Antibody Fv variants against a YCII-related domain-containing protein

Target, a YCII-related domain-containing protein (residues written without a prefix): MRRDTKRSIMSRFLVLYRSAVSAAEQMATADPESGAESMKAWMDWAARAGDAIVELGSPTQSVAGGEPGSFIGGYSIMQADDLAGVTAALAEHPHRGWGGTIEILEMLEIPGM

Starting Fv (heavy chain H:, light chain L:, each numbered sequentially): VH: QVQLQESGPGLVKPSETLSLTCTVSGFSLTQYVSHWVRQAPGKGLEWLGVIYFSGTTLYNTPFTSRLTISVDTSKNQFSLKLSSVTAADTAVYYCARNSGDKNYHWGQGTLVTVSS VL: EIVLTQSPDFQSVTPKEKVTITCRASQSVLLDLHWYQQKPDQSPKLLIKHASTLVSGIPSRFSGSGSGTDFTLTINSLEAEDAATYYCQQIESLHPTFGQGTKLEIK

Modelled complex:
Amino acid sequence: MRRDTKRSIMSRFLVLYRSAVSAAEQMATADPESGAESMKAWMDWAARAGDAIVELGSPTQSVAGGEPGSFIGGYSIMQADDLAGVTAALAEHPHRGWGGTIEILEMLEIPGM
Amino acid sequence: QVQLQESGPGLVKPSETLSLTCTVSGFSLTQYVSHWVRQAPGKGLEWLGVIYFSGTTLYNTPFTSRLTISVDTSKNQFSLKLSSVTAADTAVYYCARNSGDKNYHWGQGTLVTVSS
Amino acid sequence: EIVLTQSPDFQSVTPKEKVTITCRASQSVLLDLHWYQQKPDQSPKLLIKHASTLVSGIPSRFSGSGSGTDFTLTINSLEAEDAATYYCQQIESLHPTFGQGTKLEIK
């Protein structure tokens, strides 16, 4: 069985989009024009980030065990050679412009998977 | 073109409440977040707090007992109230709003003097 | 709280010289650091976003570098209108903070 050499080139990162405002509250208070602007900004970023995005992700709502005042409102799965690469790909991400912060976790390989 | 303009009294007596309003013109979206920043004469910039469209606020720690920030989206305005002021609260007060590209749009600033 | 410490606090400089200003964060802010210029009686003006991205309309003599905890603003050939106070700002956390400022004067 041949090994897939793509794995040896890039690390994967779980990217968490945090905010003082929950995703459900943000979605409940946004009007259609604001929702369209947000969608456009995310799509424009995704186009610039290109192959760095493995999975664009979706909004999330904490339903148990969350940290008050710092909600995880969404996620992405990204790839890059290292932290510097993924940090650069996220530098102009629209989430920060709306008062959010971004947490980056390296996804570790599990042996035998 | 987005513009922000602070308004309110330029002179406030000690122990009273400083009250300012920021009016945003040219553009109004609920996805902006709104900040107050101040600068005492000859000193640096001090972030006071932020308000989201939802009404959620975060305040700089020294101000949590005295500061209230509120928003009125129907008037495209947000406001600051700082209670129990002293001479140390004399400063130029700026409102600011950041957008998706993380550029702050700043108001012109308004000087508030706390004096008897 | 993420504390930003700028150096120097003050510098008197000759036109056309290269000027460097540093900003050190008490913990990593990744690339989430901005540089502002403020002239007397004016609001702050954004120069550099995300550590190194020059804002449209800002002269190319301004540049920024660094990541993590150590950042530098460079003015490669100082002009008289660059006399101002410069601030770094981090936005990595929900509680943004500013450096104490660096004042540049013309000799």
């Amino acid at each position: 069985m041949r090994r897939d050499t793509k794995r040896s080139i890039m690390s994967r990162f779980l990217v968490l989009y945090r905010s003082a405002v929950s995703a459900a509250e943000q979605m409940a208070t946004a009007d259609p024009e604001s929702g369209a602007e947000s969608m456009k900004a995310w799509m424009d970023w995704a186009a610039r980030a290109g192959d760095a995005i493995v999975e664009l992700g979706s909004p999330t709502q904490s339903v148990a065990g969350g940290e008050p005042g710092s909600f995880i409102g969404g996620y992405s799965i990204m790839q890059a050679d290292d932290l510097a690469g993924v940090t650069a790909a996220l530098a102009e991400h629209p989430h920060r412009g709306w008062g959010g912060t971004i947490e980056i976790l390296e996804m570790l390989e599990i042996p035998g998977m | 073109q987005v513009q922000l303009q602070e308004s309110g009294p330029g002179l406030v007596k000690p122990s009273e409440t400083l009250s300012l309003t920021c009016t945003v013109s040219g553009f109004s979206l609920t996805q902006y977040v709104s900040h107050w920043v101040r600068q005492a004469p000859g000193k640096g910039l001090e972030w006071l707090g932020v308000i989201y469209f939802s009404g959620t606020t975060l305040y700089n720690t020294p101000f949590t007992s005295r500061l209230t920030i509120s928003v009125d989206t129907s008037k495209n305005q947000f406001s600051l109230k700082l209670s129990s002021v002293t001479a140390a609260d004399t400063a130029v007060y700026y409102c600011a709003r950041n957008s998706g590209d993380k550029n702050y749009h700043w108001g012109q600033g308004t000087l508030v003097t706390v004096s008897s | 709280e993420i504390v930003l410490t700028q150096s120097p606090d003050f510098q008197s400089v000759t036109p056309k010289e290269k000027v460097t200003i540093t900003c050190r964060a008490s913990q990593s802010v990744l690339l989430d650091l901005h540089w502002y210029q403020q002239k007397p009686d004016q609001s702050p003006k954004l120069l550099i976003k995300h550590a190194s991205t020059l804002v449209s309309g800002i002269p190319s003599r301004f540049s920024g570098s660094g990541s993590g905890t150590d950042f530098t603003l460079t003015i490669n050939s100082l002009e008289a209108e660059d006399a101002a106070t410069y601030y770094c700002q981090q936005i990595e956390s929900l509680h943004p903070t500013f450096g104490q400022g660096t004042k540049l004067e013309i000799k």

All structures and effects described here are model predictions, and none has been tested experimentally.

1. Carrying H:Gln31Ile in CDR-H1, the binder was predicted to interact with the target more strongly than the starting design did. Glutamine had packed only against Ser34, whereas isoleucine also reached Glu37 and Trp98. A branched hydrocarbon probably suits the indole ring and the aliphatic stem of the glutamate. Elsewhere, L:Leu94 gained contact with target Gly100, and H:Asn98 lost its hydrogen bond to the Gly97 backbone. The mutation was carried forward.

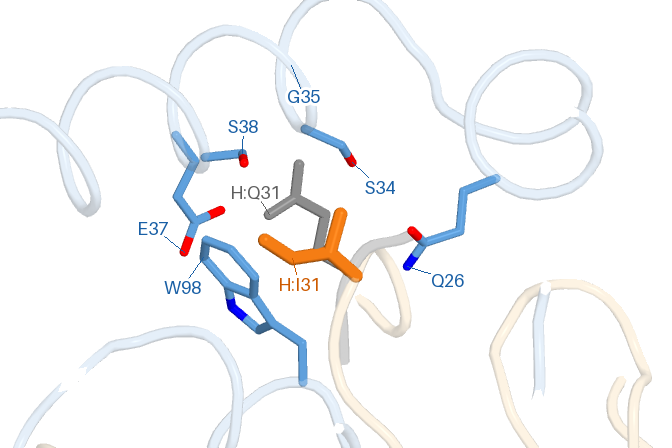
H:Gln31Ile near Ser34, Glu37 and Trp98, with the old side chain gray, the new one orange and target residues blue. Only one of the repeated predictions is pictured each time, with dashes for its possible hydrogen bonds; the text follows the consensus of the predictions, so the two can differ.

2. The binder bearing L:Ser93Thr in CDR-L3 was expected to stick to the target about as well as the best design so far. Both residues only grazed Thr101, so the added methyl group apparently had little to contribute. Serine stayed.

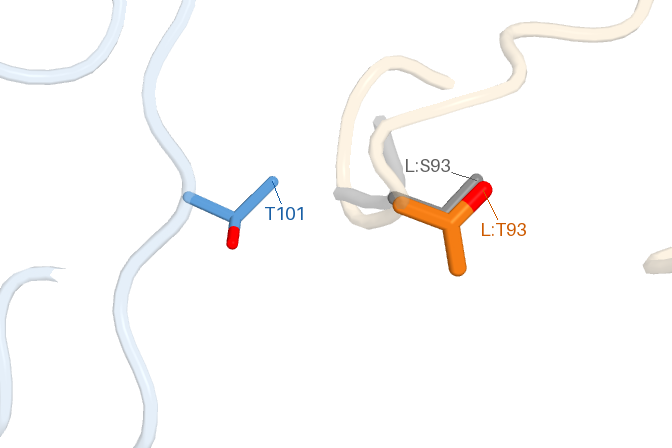
L:Ser93Thr beside target Thr101.

3. H:Ile31Val seemed to hurt predicted binding. Valine, one carbon shorter, kept the Trp98 contact but no longer packed against Ser34 or Glu37. The hydrogen bond from H:Tyr32 to Glu37 also went, as did the contact of L:Leu94 with target Gly100. This suggested that the position needs reach as well as hydrophobicity, and isoleucine was retained.

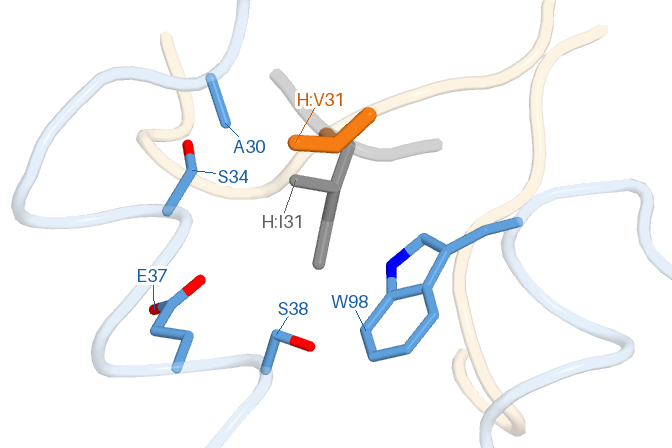
H:Ile31Val with target Ser34, Glu37 and Trp98.

4. With L:Leu31His in CDR-L1, the binder's modelled hold on the target loosened. Both side chains rested against helical Thr87, while at Glu37 the heavy chain traded the H:Tyr32 hydrogen bond for packing by H:Leu29. A flat, polar ring may fit Thr87 less well than leucine, though the contacts did not establish a cause. Leucine was kept.

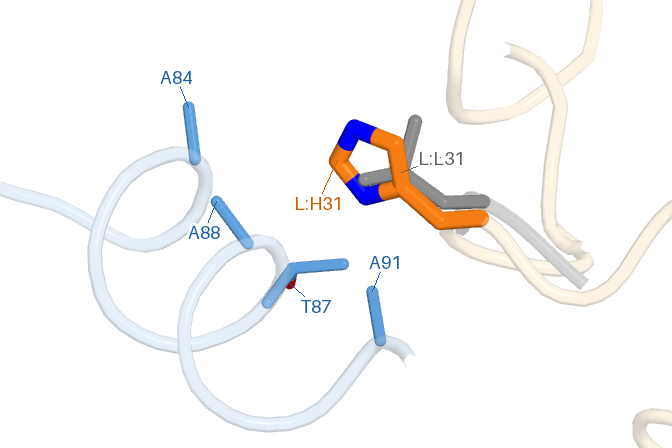
L:Leu31His with target Thr87, Ala88 and Ala91.

5. H:Ile31His appeared to leave computed affinity lower than that of the best design so far. Histidine packed against Ser34 and hydrogen-bonded to its backbone, but gave up Glu37 and Trp98. The same H:Tyr32 and L:Leu94 contacts disappeared as with valine. New hydrogen bonds from H:Asn98 to the Gly97 backbone and from L:Thr53 to Glu92 did not compensate, suggesting that isoleucine's broad packing mattered more. The candidate was dropped.

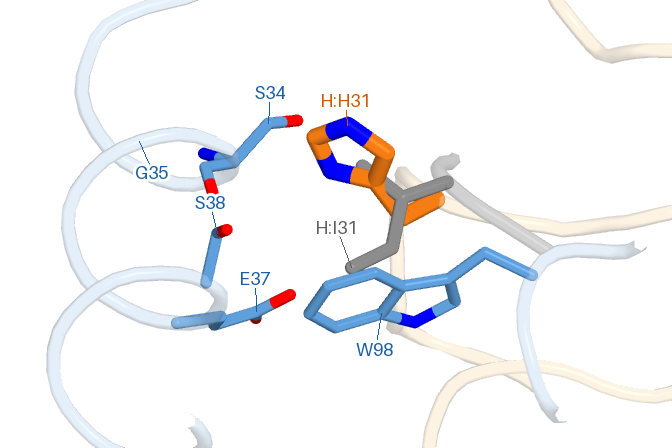
H:Ile31His near target Ser34, Glu37 and Trp98.

6. Carrying H:Gly100Leu in CDR-H3, the binder formed a predicted interaction that roughly matched that of the best design so far. Glycine had only brushed Gly97, while leucine lay against Glu37, Pro94 and Trp98. H:Leu29, H:Asn98 and L:Ile91 also gained contacts, and L:Leu94 lost its packing on target Gly100. The contacts did not explain why the fuller interface brought no benefit. Glycine stayed.

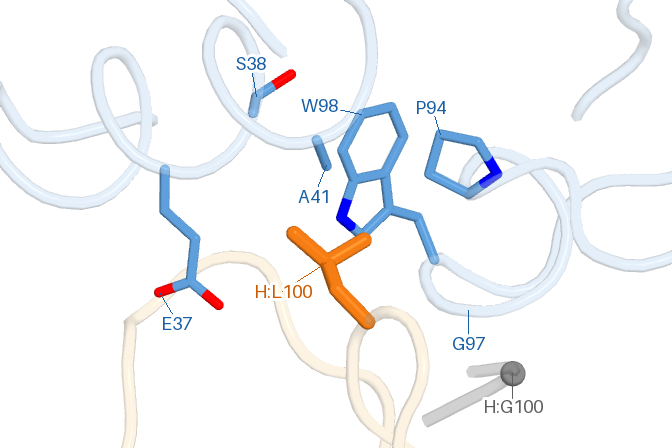
H:Gly100Leu with target Glu37, Pro94, Gly97 and Trp98, the old binder laid onto the new pose.

7. The binder bearing L:Leu30Ala in CDR-L1 was predicted to stick less well than the best design so far. Leucine had made glancing contact with Leu83, Thr87 and Ile104, and alanine retained only a light touch on Thr87. Even loose cover of this largely hydrophobic patch seemed useful. Leucine was retained.

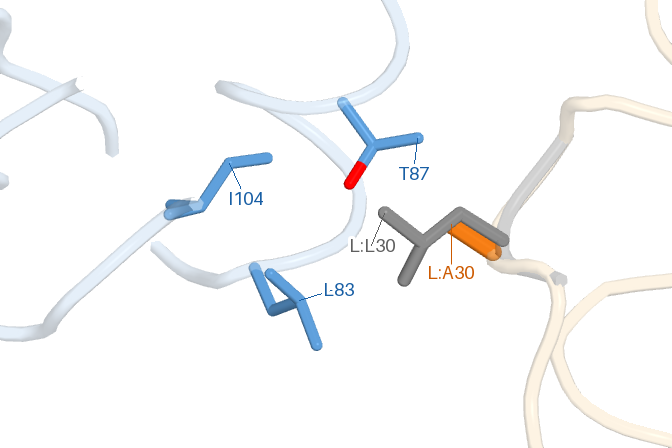
L:Leu30Ala facing target Leu83, Thr87 and Ile104.

8. H:Lys102Phe in CDR-H3 seemed to help predicted binding. Lysine had found no stable partner, but phenylalanine settled against Glu92, His93, Arg96 and Gly97. Although this patch is polar, its histidine ring, arginine and backbone offer surfaces that a rigid aromatic ring can plausibly cover better than a mobile lysine. H:Thr30 also gained contact with Ala30, while L:Leu94 lost target Gly100. The mutation was carried forward alongside H:Ile31.

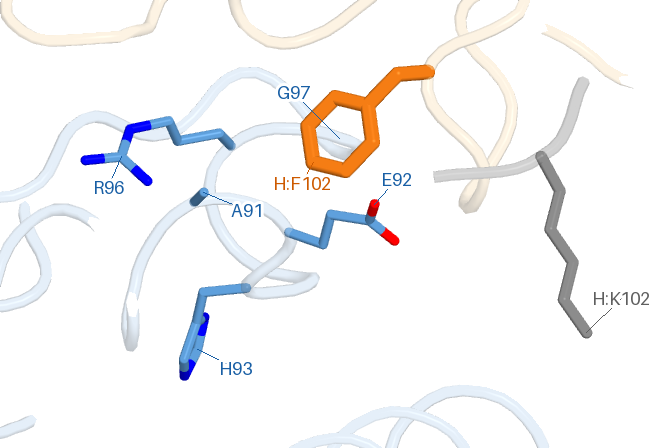
H:Lys102Phe with target Glu92, His93, Arg96 and Gly97, the old binder laid onto the new pose.

9. With L:Ser93Thr, now in the design containing H:Phe102, the modelled hold on the target was essentially unchanged. Either side chain again only skimmed Thr101, consistent with a peripheral position. The mutation was not kept.

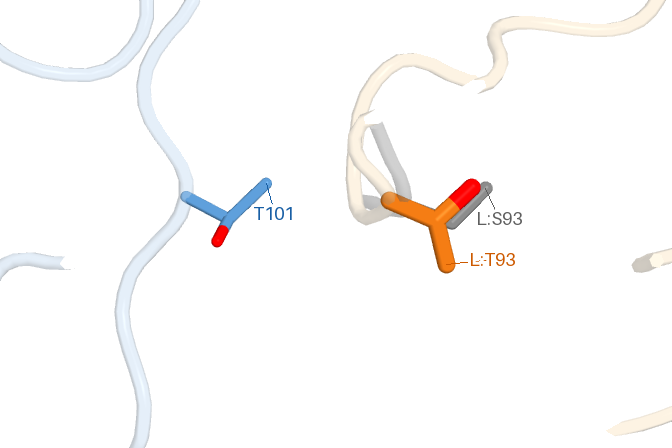
L:Ser93Thr next to target Thr101.

10. H:Phe53Leu in CDR-H2 appeared to leave predicted affinity lower. The ring had packed against Thr29, which leucine scarcely reached. H:Thr30 also lost Ala30, and H:Tyr32 lost its hydrogen bond to Glu37. The likely problem was that these contacts went with nothing gained in exchange. Phenylalanine stayed.

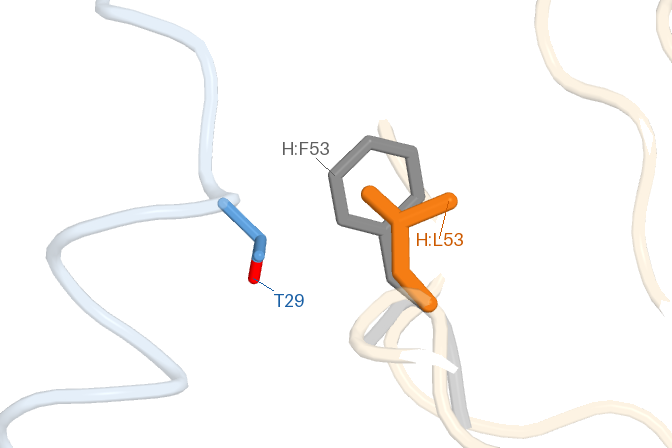
H:Phe53Leu beside target Thr29.

11. Carrying L:Thr53His in CDR-L2, the binder had a computed interaction about equal to that of the best design so far. Histidine turned a marginal contact with Glu92 into packing and a hydrogen bond. That bond may only have repaid the cost of displacing water from the carboxylate. Threonine was retained.

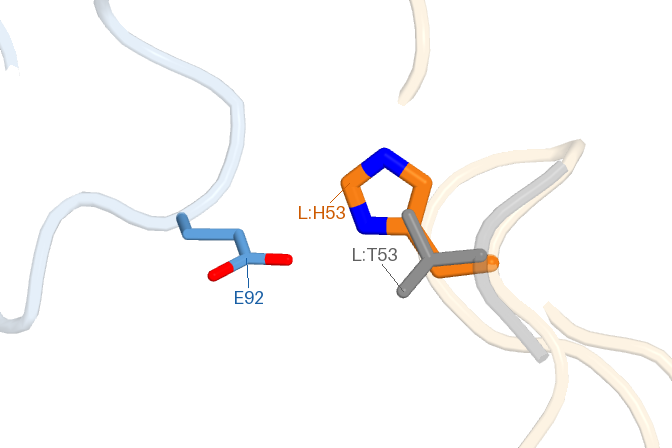
L:Thr53His beside target Glu92.

12. The binder bearing L:Leu94His in CDR-L3 was expected to stick worse than the best design so far. Histidine packed against Thr101 on a target strand, as leucine had. The contact changes lay in the heavy chain, where H:Thr30 lost Ala30, H:Thr56 lost Ala20 and H:Tyr32 gained packing on Glu37. The binder may have shifted slightly, but no local cause was evident. Leucine stayed.

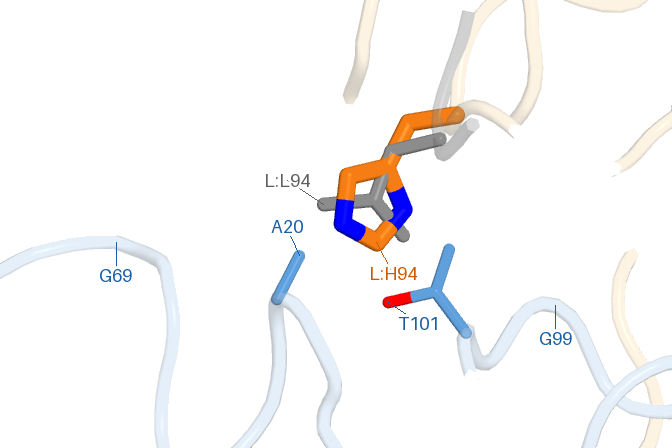
L:Leu94His with target Ala20, Gly69, Gly99 and Thr101.

13. H:Phe53Ser seemed to help predicted binding greatly. Serine gave up Thr29 and made no lasting target contact itself. However, Glu37 gained hydrogen bonds from the H:Thr30 side chain and the backbones of H:Thr30 and H:Ile31. H:Thr30 left Ala30, and H:Tyr32 lost its Glu37 bond and Trp98 packing. A small residue here probably let CDR-H1 settle around the carboxylate, which the bulkier leucine had not allowed. This candidate became the best design so far.

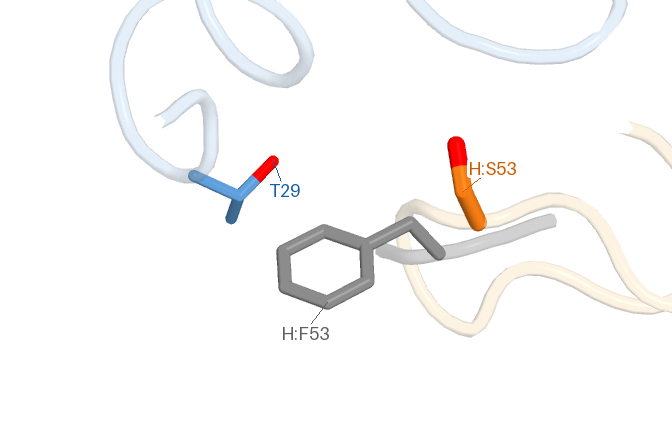
H:Phe53Ser beside target Thr29.

14. With H:Phe102Thr, the binder's computed hold loosened. Threonine kept Arg96 but lost Glu92, His93 and Gly97, and new packing of L:Ile91 against Arg96 did not make up the difference. Together with the lysine comparison, this suggested that the patch rewards a broad ring. Phenylalanine was kept.

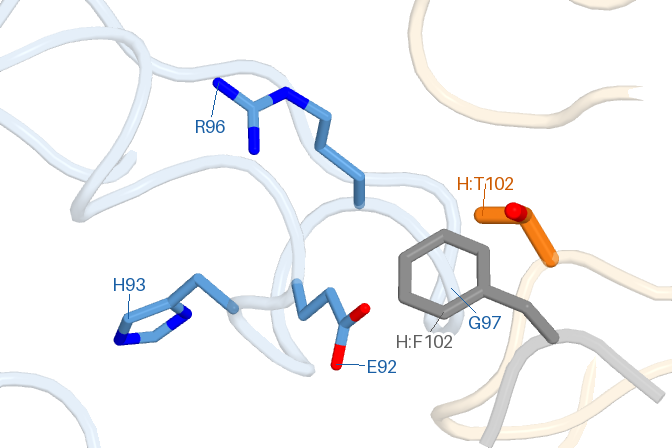
H:Phe102Thr with target Glu92, His93, Arg96 and Gly97.

15. L:Leu31Tyr appeared to leave modelled affinity lower. In the best design so far, leucine lay across Thr87, Ala88 and Ala91, whereas tyrosine met only Thr87. As with histidine, a ring seemed to fit this methyl-rich helix face less well than an aliphatic side chain. The candidate was set aside.

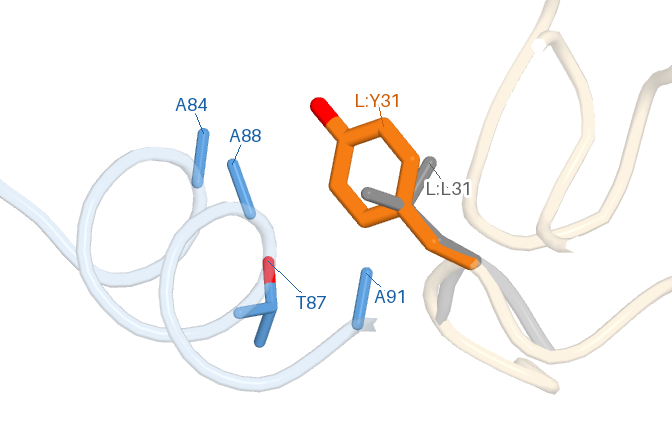
L:Leu31Tyr with target Thr87, Ala88 and Ala91.

16. Carrying H:Thr30Lys in CDR-H1, the binder formed a far weaker predicted interaction than the best design so far. Lysine preserved the Glu33 packing and the backbone hydrogen bond to Glu37, but threonine's side-chain bonds to Ser34 and Glu37 vanished. So did the bond from H:Ser99 to Trp98. Even beside two glutamates, a positive charge apparently could not replace a short, well-placed hydroxyl. Threonine stayed.

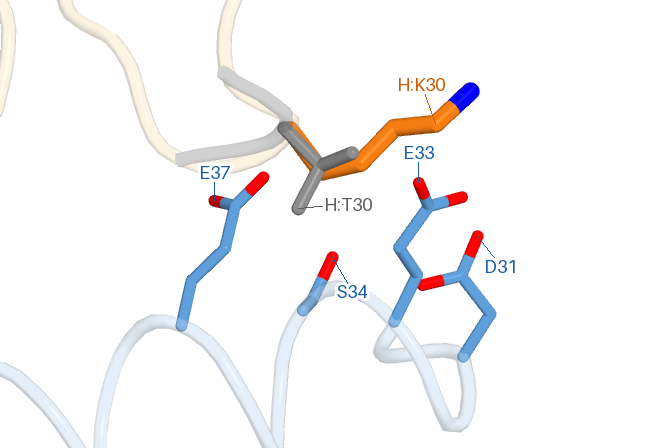
H:Thr30Lys with target Glu33, Ser34 and Glu37.

17. The binder bearing H:Tyr52Asp in CDR-H2 was predicted to stick far worse than the best design so far. Tyrosine had covered the loop residues Ala20, Val21 and Gly99 and hydrogen-bonded to the Gly99 backbone. The variant could not be placed reliably on the target, so its contacts were unknown. A short, charged side chain would presumably suit this nonpolar patch poorly. Tyrosine was retained.

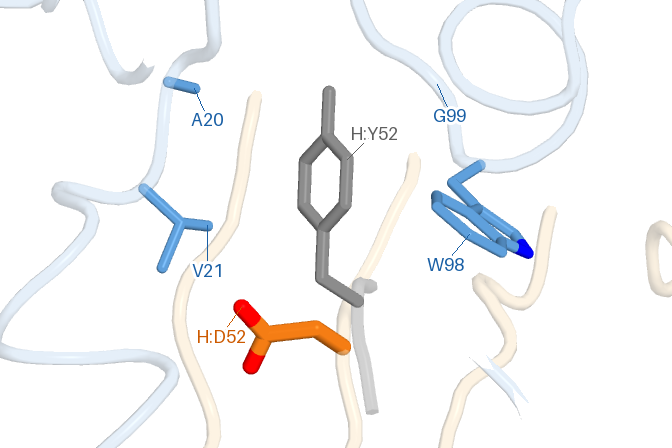
H:Tyr52Asp with target Ala20, Val21, Trp98 and Gly99, the variant laid onto the earlier design's pose.

Candidate 13 ranked best overall. It combined H:Gln31Ile, H:Lys102Phe and H:Phe53Ser with an unchanged light chain, and was predicted to bind far better than the start, through a confidently modelled interface.

Final sequence: VH: QVQLQESGPGLVKPSETLSLTCTVSGFSLTIYVSHWVRQAPGKGLEWLGVIYSSGTTLYNTPFTSRLTISVDTSKNQFSLKLSSVTAADTAVYYCARNSGDFNYHWGQGTLVTVSS VL: EIVLTQSPDFQSVTPKEKVTITCRASQSVLLDLHWYQQKPDQSPKLLIKHASTLVSGIPSRFSGSGSGTDFTLTINSLEAEDAATYYCQQIESLHPTFGQGTKLEIK

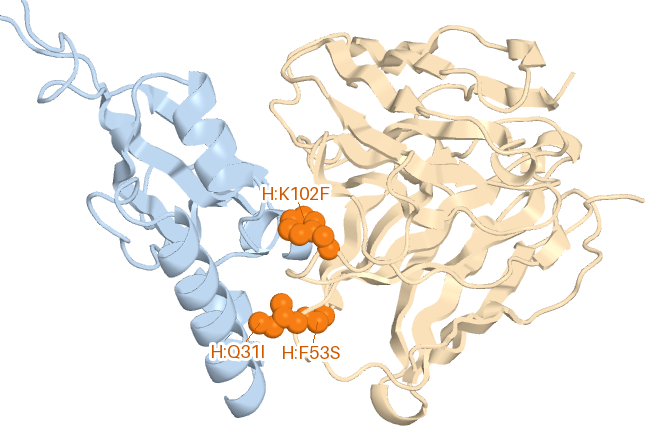
The whole final complex, with the target pale blue, the binder pale orange and side chains that differ from the start as orange spheres.

Against this target, the predictions favored CDR-H1 seated closely on the helix bearing Ser34 and Glu37. That called for a short hydroxyl side chain at H:Thr30 and a hydrophobic one at H:Ile31 long enough to span from that helix to Trp98. A small residue at H:Ser53 appeared to make room for this arrangement. Aromatic rings were preferred at H:Tyr52, over Ala20, Val21 and Gly99, and at H:Phe102, over Glu92, His93, Arg96 and Gly97.

In the light chain, the predictions favored aliphatic side chains at L:Leu30 and L:Leu31 around Thr87, and at L:Leu94 on Thr101. The salt bridge from L:Asp32 to Arg96 and the hydrogen bond from L:His50 to the Ala91 backbone appeared in both the starting and final designs, though neither position was varied.

The changes to avoid were shortening H:Ile31 or L:Leu30, replacing either favored aromatic with a small polar residue, and placing lysine at H:Thr30. Histidine fared poorly at H:Ile31, L:Leu31 and L:Leu94, as did tyrosine at L:Leu31. Extra contacts alone did not ensure better predicted binding, as H:Gly100Leu and L:Thr53His showed.